# Designing a nanobody against dynein light chain Tctex-type 1-like

This site on dynein light chain Tctex-type 1-like poses a problem of mixed chemistry. Its helices and neighbouring strand set greasy side chains beside acids and amides, so a binder must cover hydrophobic surface without stranding polar groups that lose their water.

Target: MALTTVLVSVEGVIGGNAYQHNKVNQWTSNVVEQCLNQLTKLGKPFKYIVTCVIMQKNGAGLHTASSCFWDNTTDGSCTVRWENKTMYCIVSVFGLAI

Starting nanobody: QVQLQESGGGLVQPGGSLRLSCAASGDLSRMTAVGWYRQAPGHQRELVAVKLSSGMTEYTESVKGRFTISRDNARKMVYLQMNSLKPEDTAVYYCNAQNATATPYRNEWYDYWGQGTQVTVSS

Backbone model:
């Protein structure tokens, strides 16, 4: 569920668009808001952290890492990579059970 | 409103193939995503495959290389080609379509499910 929630959120916000520098701030905010809205509707007792990176395809490399000190049996994360011809959108979701 | 109806499930031997079909009552070209999920007894429903309106696809790891999702908007159909079937693939398979709109002014999300088709892989 989280994987498709993220992919559909990204597609719904930026699908069909080429990279536009003047719009990416709004797009990143919209993706995060849409993801959070849908994740909270799952009705699970979780706190969520969502991050969103939009990067123009220009040959540069991007590496990210995260590390969490939490309960591996109840908490989890998911990183999803969406792309089109001109950009990448990388979304990470962290769910912490309450 | 879109109504979805799956077909093509059945009993198949390990290593065999099945093609699931999903007929839609409405226009699939407006859907942000179409997909297939499955649920085995005693398990949560899990993603199998999703195809976005942009054409991007994702699959759960256990089916990569064996299953292929496709859509035919003119015929209002979504398909799942399942090859090299394993007993672990035994489940009820559900067709899903999602229509999401996210603008600065409104966010809407509609989620449509079929009723499921049984796939059983055993000798």
């Amino acid at each position: 569920m989280a994987l498709t929630t993220v992919l559909v959120s990204v597609e719904g916000v930026i699908g069909g668009n080429a990279y536009q520098h003047n719009k990416v701030n709004q797009w990143t905010s919209n993706v995060v808001e849409q993801c959070l809205n849908q994740l909270t509707k799952l009705g699970k007792p979780f706190k969520y952290i969502v991050t969103c990176v939009i990067m123009q395809k220009n040959g540069a490399g991007l590496h990210t890492a995260s590390s969490c000190f939490w309960d591996n049996t109840t908490d989890g994360s998911c990183t999803v990579r969406w792309e089109n011809k001109t950009m990448y959108c990388i979304v990470s979701v962290f769910g912490l059970a309450i | 409103q879109v109504q979805l109806q799956e077909s093509g499930g059945g009993l198949v031997q390990p290593g065999g193939s099945l093609r699931l079909s999903c007929a839609a009552s409405g226009d699939l070209s407006r859907m942000t995503a179409v997909g297939w999920y499955r649920q085995a007894p005693g398990h949560q429903r899990e993603l199998v495959a999703v195809k976005l309106s942009s054409g991007m696809t994702e699959y759960t790891e256990s089916v990569k290389g064996r299953f292929t999702i496709s859509r035919d908007n003119a015929r209002k159909m979504v398909y799942l080609q399942m090859n090299s079937l394993k007993p672990e693939d035994t489940a009820v398979y559900y067709c899903n379509a999602q229509n999401a709109t996210a603008t600065p002014y409104r966010n809407e999300w509609y989620d449509y499910w079929g009723q499921g088709t049984q796939v059983t892989v055993s000798s």

Numbering runs sequentially along each chain, with no antibody scheme. All structures and outcomes are computed predictions, with nothing measured in a lab. Each trial edits the nanobody and is compared with the baseline, the best design so far.

## Trial 1: alanine 33 to leucine, leucine 52 to arginine, proline 104 to glycine

The sequence containing these edits is predicted to bind far more loosely, with no reliable placement on the target. In the baseline, CDR2's Leu52 rests against target Leu7 and Glu11, while Ala33 and Pro104 only graze target Val8 and Asn30. A long, charged arginine may suit that partly greasy spot poorly, though any of the edits could be responsible.

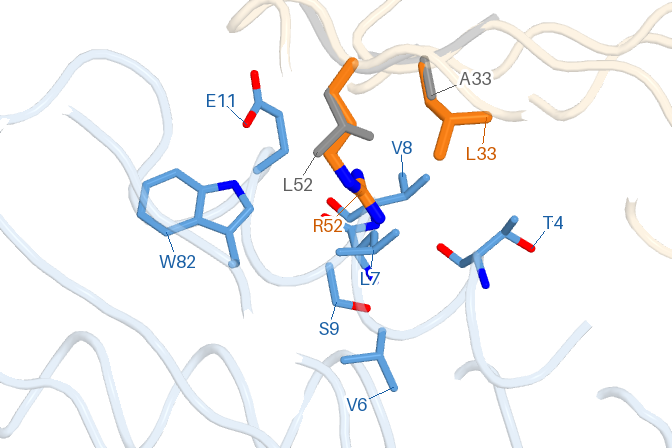
The edits to Arg52 and Leu33, overlaid on the baseline pose near target Leu7, Val8 and Glu11, with old side chains gray, new ones orange and the target blue. These views use one predicted model apiece and draw its polar contacts as dashes; the text goes by what most predictions agree on, which may be fewer bonds.

## Trial 2: valine 50 to lysine, serine 53 to glycine

The predicted consequence is greatly weakened binding, and the pose is again uncertain. CDR2's Val50 lies at the edge of target Thr4 and Leu7, where lysine might bury an unpaired charge. Glycine also removes the hydroxyl that Ser53 offers target Glu11.

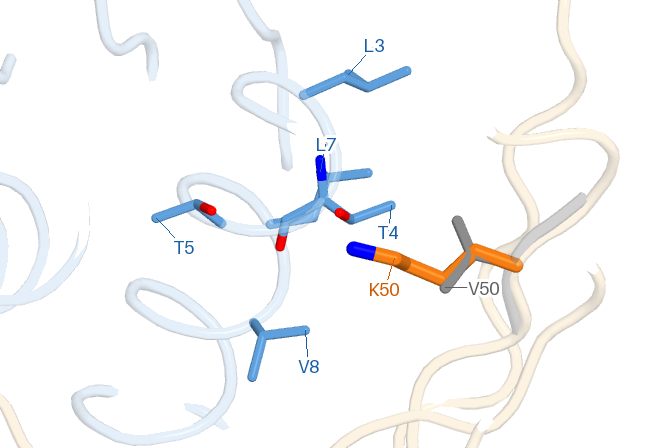
Valine 50 to lysine, overlaid on the baseline pose near target Thr4 and Leu7.

## Trial 3: serine 53 to glycine, alanine 102 to aspartate, glutamate 108 to proline

If these edits go ahead, the baseline is expected to be roughly matched, so it stays. Gly53 keeps the backbone hydrogen bond to target Glu11, suggesting that the hydroxyl is dispensable and that lysine was the earlier problem. In CDR3, Asp102 remains peripheral and Pro108 makes no steady contact. The binder gains contacts with target Glu33 and Gln34 but loses Trp109's with target Thr5.

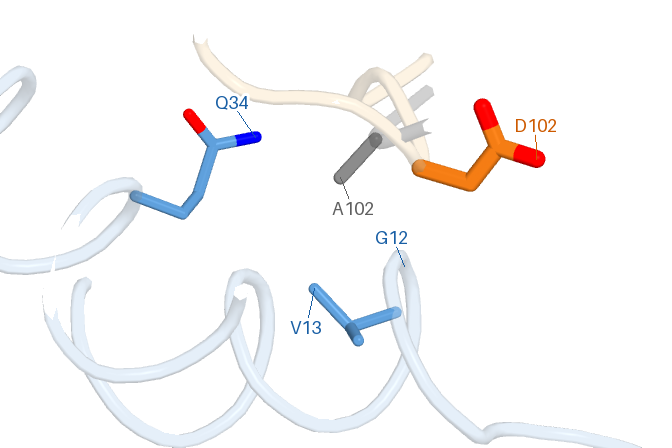
Alanine 102 to aspartate, with target Gly12, Val13 and Gln34.

## Trial 4: serine 53 to alanine, asparagine 99 to lysine, threonine 101 to serine

This sequence is predicted to bind more tightly and becomes the baseline. Ala53 trades the hydroxyl's hydrogen bond for packing against target Glu11, keeping the backbone bond. In CDR3, Ser101 hydrogen-bonds through its backbone to target Gln34, which threonine only brushed, and the binder's Glu108 does likewise. Position 99 makes no steady contact before or after. A better-seated loop may explain the gain, but no edit is isolated.

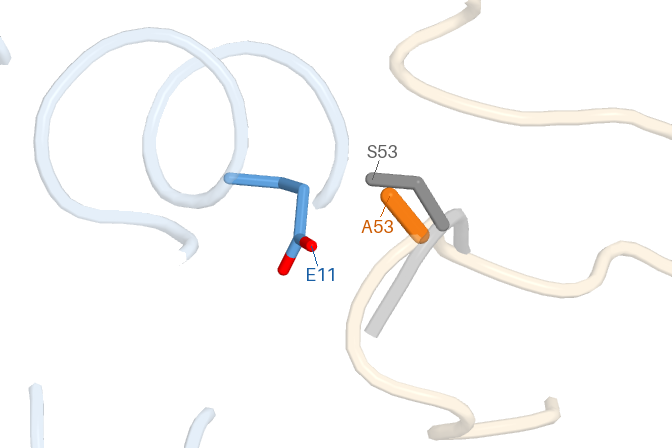
Serine 53 to alanine, beside target Glu11.

## Trial 5: proline 104 to alanine, asparagine 107 to histidine

The predicted consequence is strengthened binding, and both CDR3 edits carry forward. Pro104 lies against target Gln26, whereas Ala104 makes a backbone hydrogen bond to target Asn30, plausibly helped by the amide hydrogen that proline lacks. Asn107 only skims target Gln34, while the histidine ring settles against target Glu33. The binder's Val50 also closes on target Thr4.

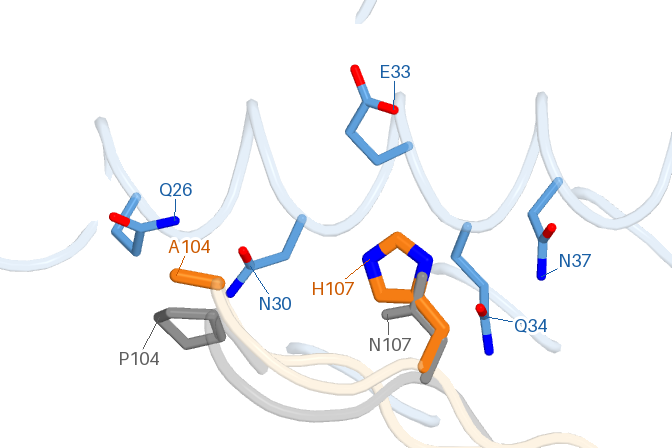
The edits to His107 and Ala104, with target Gln26, Asn30, Glu33 and Gln34.

## Trial 6: alanine 53 to aspartate, serine 54 to arginine

If these edits go ahead, the baseline is expected to remain the better binder. Both positions keep their backbone bonds to target Glu11, but Asp53 brings a negative charge close to that acid. Arg54 gives up serine's side-chain bond to it and lies against target Gly15 and Gly16. Repulsion and the lost bond probably outweigh a new hydrogen bond from the binder's His107 to target Gln34.

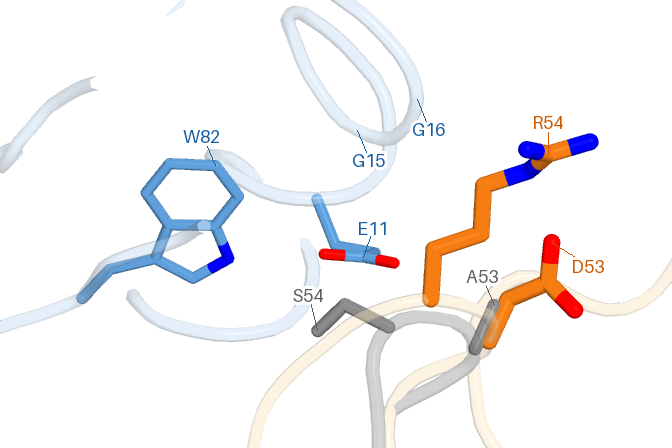
The edits to Arg54 and Asp53, with target Glu11, Gly15 and Gly16.

## Trial 7: alanine 53 to methionine, glutamate 108 to asparagine

This sequence is predicted to bind more loosely and is set aside. Met53 keeps the backbone bond to target Glu11 and adds packing there. Asn108 keeps its backbone bond to target Gln34, which the binder's His107 also hydrogen-bonds. The contacts do not explain the decline.

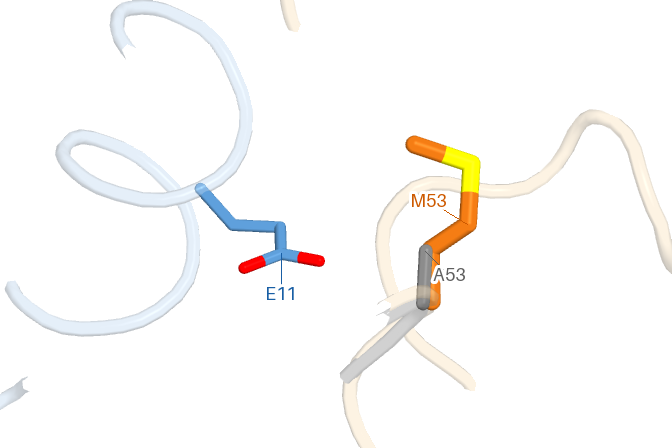
Alanine 53 to methionine, beside target Glu11.

## Trial 8: threonine 32 to phenylalanine

The predicted consequence is greatly weakened binding, with no dependable pose. CDR1's Thr32 fits against target Val8 and Glu11. This edit stands alone, so the loss belongs to it, probably because the ring is too large for the space against the helix.

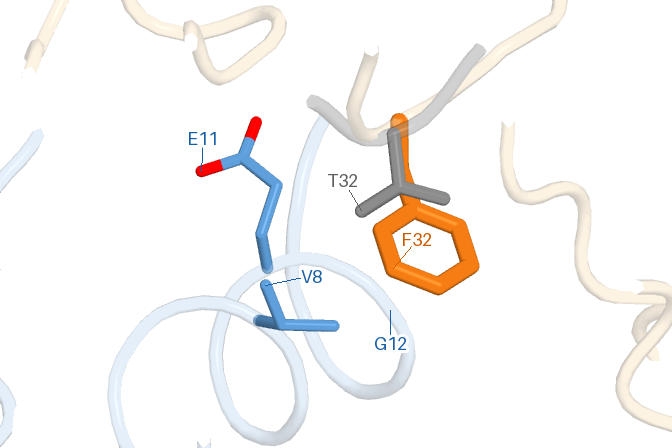
Threonine 32 to phenylalanine, with target Val8, Glu11 and Gly12.

## Trial 9: methionine 56 to glycine, tryptophan 109 to leucine

If these edits go ahead, the baseline is expected to be much the better binder. CDR2's Met56 covers target Leu7 and Trp82, which glycine cannot reach. CDR3's Trp109 spans target Thr5, Val8, Ser9, Gln34 and Gln38, while leucine retains only Val8 and Gln38. Binder residues 101, 102 and 104 also lose their hold on target Gln34 and Asn30, suggesting that reduced packing unsettles the loop.

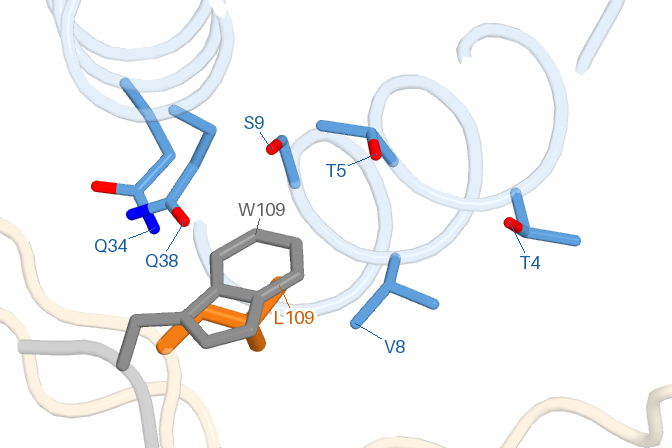
Tryptophan 109 to leucine, with target Thr5, Val8, Ser9, Gln34 and Gln38.

## Trial 10: leucine 52 to histidine, serine 101 to leucine

This sequence is predicted to bind far more loosely and has no trustworthy pose. Histidine puts a polar ring where Leu52 meets target Leu7 and Glu11. Leucine adds bulk where Ser101's backbone bonds to target Gln34. Either could spoil the fit.

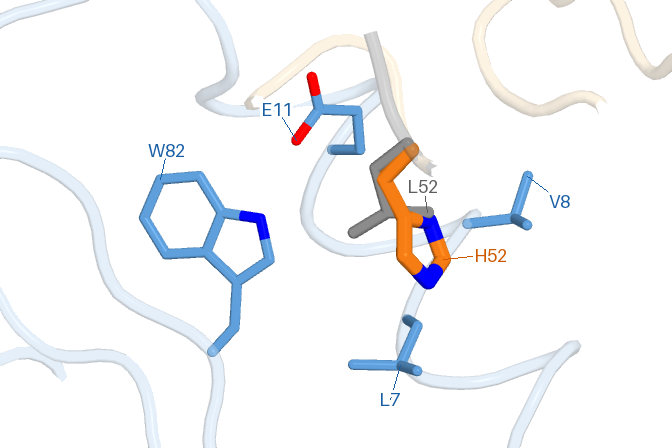
Leucine 52 to histidine, overlaid on the baseline pose near target Leu7 and Glu11.

## Trial 11: leucine 52 to phenylalanine, glutamine 98 to phenylalanine, tryptophan 109 to methionine

The predicted consequence is greatly weakened binding, without a credible pose. Rings replace Leu52, beside target Leu7, and CDR3's Gln98, beside target Val8, while a flexible chain replaces Trp109's broad face. All the new side chains are hydrophobic, so greasiness without the matching shape seems insufficient.

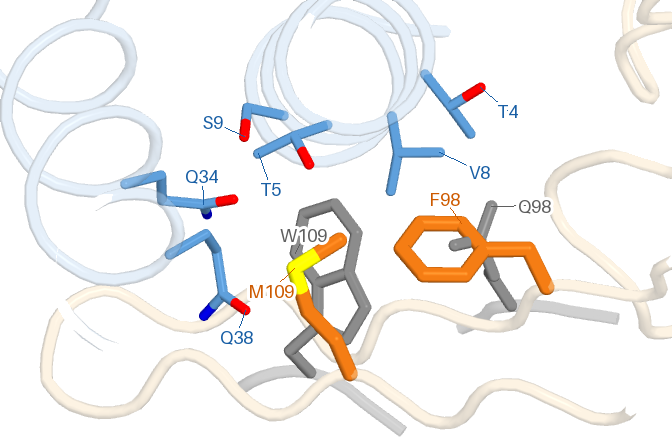
The edits to Met109 and Phe98, with target Thr5, Val8, Gln34 and Gln38.

## Trial 12: leucine 52 to valine

If this edit goes ahead, the baseline is expected to be about matched, so leucine stays. Val52 keeps target Leu7 and Glu11 and adds Val8, which the binder's Ala33 now also meets. Binder Ala53 loses its backbone bond to target Glu11, and binder Glu58 shifts from target Leu7 to Leu3. A smaller aliphatic side chain apparently fits, with gains and losses balancing.

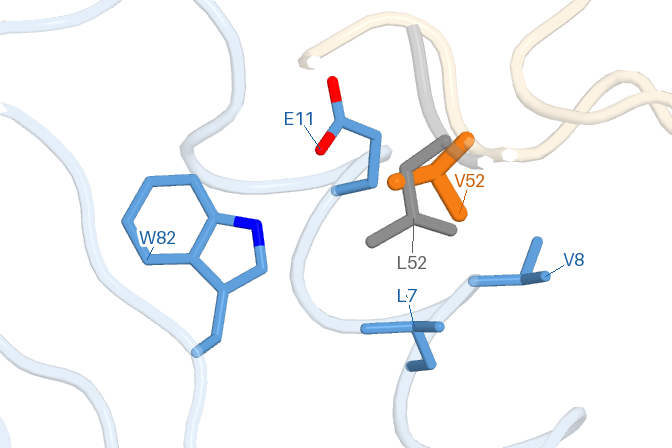
Leucine 52 to valine, with target Leu7, Val8 and Glu11.

## Trial 13: glutamate 58 to aspartate, alanine 102 to proline, alanine 104 to serine

This sequence is predicted to bind far more loosely. In CDR2, the shorter Asp58 scarcely reaches target Leu7. Pro102 gives up alanine's packing on target Gln34, and Ser104 loses the backbone bond to target Asn30. Binder Ser101 releases target Gln34, and binder Leu47 and Val50 leave target Thr4. Proline may distort CDR3, but the cause is not isolated.

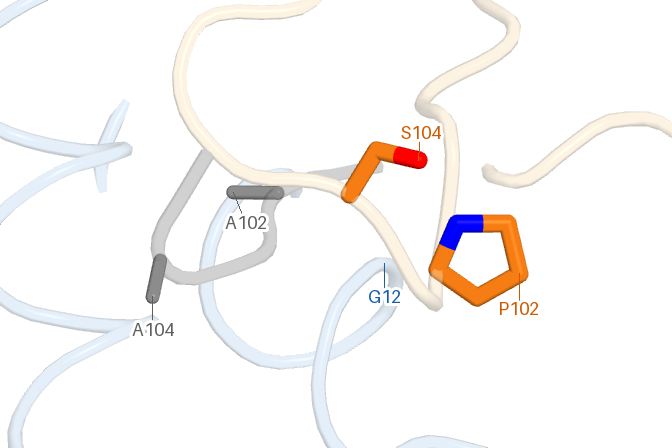
The edits to Pro102 and Ser104 near target Gly12, with the old binder overlaid on the new pose.

## Trial 14: serine 54 to threonine, alanine 102 to glycine, histidine 107 to serine

The predicted consequence is greatly weakened binding. Thr54 preserves serine's hydrogen bonds to target Glu11 and adds packing, so the trouble more likely lies in CDR3. Gly102 only grazes the target, and Ser107 exchanges packing on target Glu33 for a hydrogen bond to target Gln34. The binder's Ser101 and Glu108 lose their backbone bonds to that glutamine.

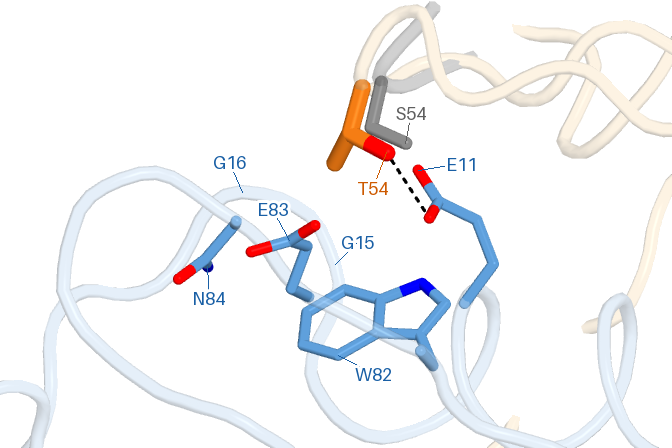
Serine 54 to threonine, with target Glu11, Trp82 and Asn84.

## Trial 15: alanine 33 to glutamine, serine 54 to histidine, threonine 103 to alanine

If these edits go ahead, the baseline is expected to remain far better, and the variant has no reliable pose. Glutamine enlarges CDR1's Ala33, which just reaches target Val8. Histidine replaces a hydroxyl bonded to target Glu11, and alanine removes Thr103's polar group near target Asn30. This trial cannot separate their effects.

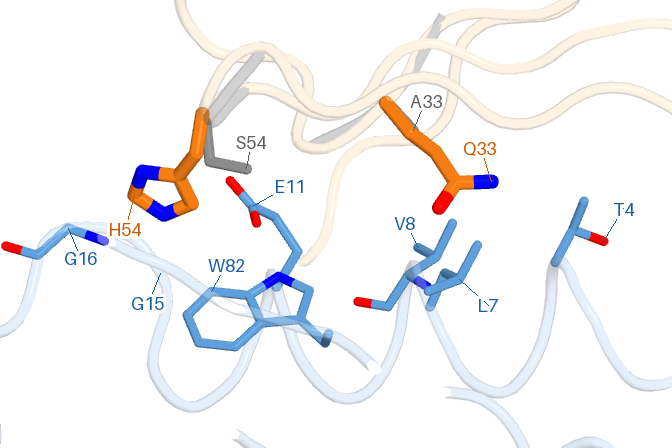
The edits to His54 and Gln33, overlaid on the baseline pose near target Val8, Glu11 and Trp82.

## Trial 16: serine 54 to histidine

The sequence containing this edit alone is predicted to bind more tightly and becomes the baseline. His54 keeps serine's backbone and side-chain bonds to target Glu11. It also packs against target Glu11, Trp82 and Asn84 and hydrogen-bonds to the backbone of target Glu83, apparently bridging helix and strand. The previous loss therefore points to Gln33 or Ala103, alone or in combination with the other edits.

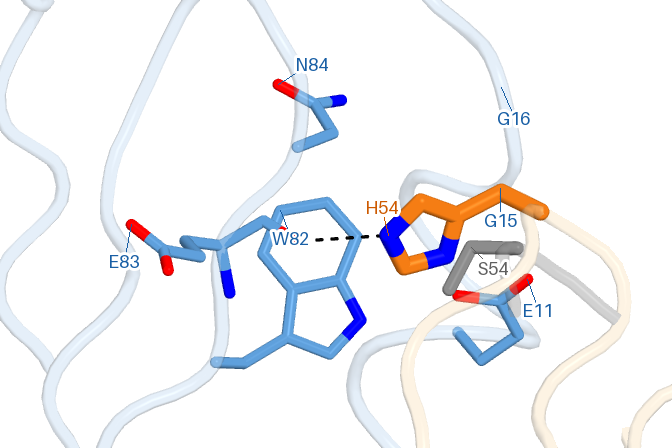
Serine 54 to histidine, with target Glu11, Trp82, Glu83 and Asn84.

## The resulting design

The best design carries Ala53, His54, Lys99, Ser101, Ala104 and His107. It is predicted to bind far better than the starting nanobody, with a confidently modelled interface.

Final nanobody: QVQLQESGGGLVQPGGSLRLSCAASGDLSRMTAVGWYRQAPGHQRELVAVKLAHGMTEYTESVKGRFTISRDNARKMVYLQMNSLKPEDTAVYYCNAQKASATAYRHEWYDYWGQGTQVTVSS

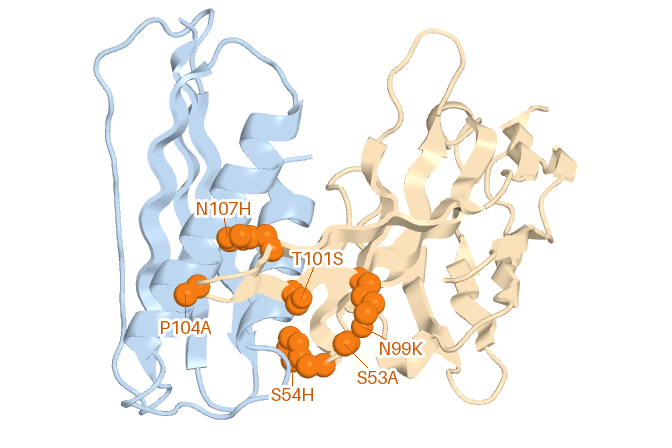
The whole final complex, with the target pale blue, the binder pale orange and side chains that differ from the start as orange spheres.

## What this target wants

Along target Leu7, Val8 and Glu11, the predictions favor compact binder side chains: threonine at 32 and leucine or valine at 52. Around target Glu11 they favor a small, uncharged residue at 53 and histidine at 54, which holds the acid while reaching the strand. The favored designs also keep Met56 on target Leu7 and Trp82, Glu58 on target Leu7, and Gln98 on target Val8.

In CDR3, the predictions favor the broad ring of Trp109, His107 against target Glu33, and small residues at 101, 102 and 104, in a loop whose backbone bonds to target Asn30 and Gln34.

The clearest thing to avoid is phenylalanine at 32. Bulk at 33 or 52, lysine at 50, an acid at 53 and smaller side chains at 56 or 109 also accompany predicted losses, though only alongside other edits.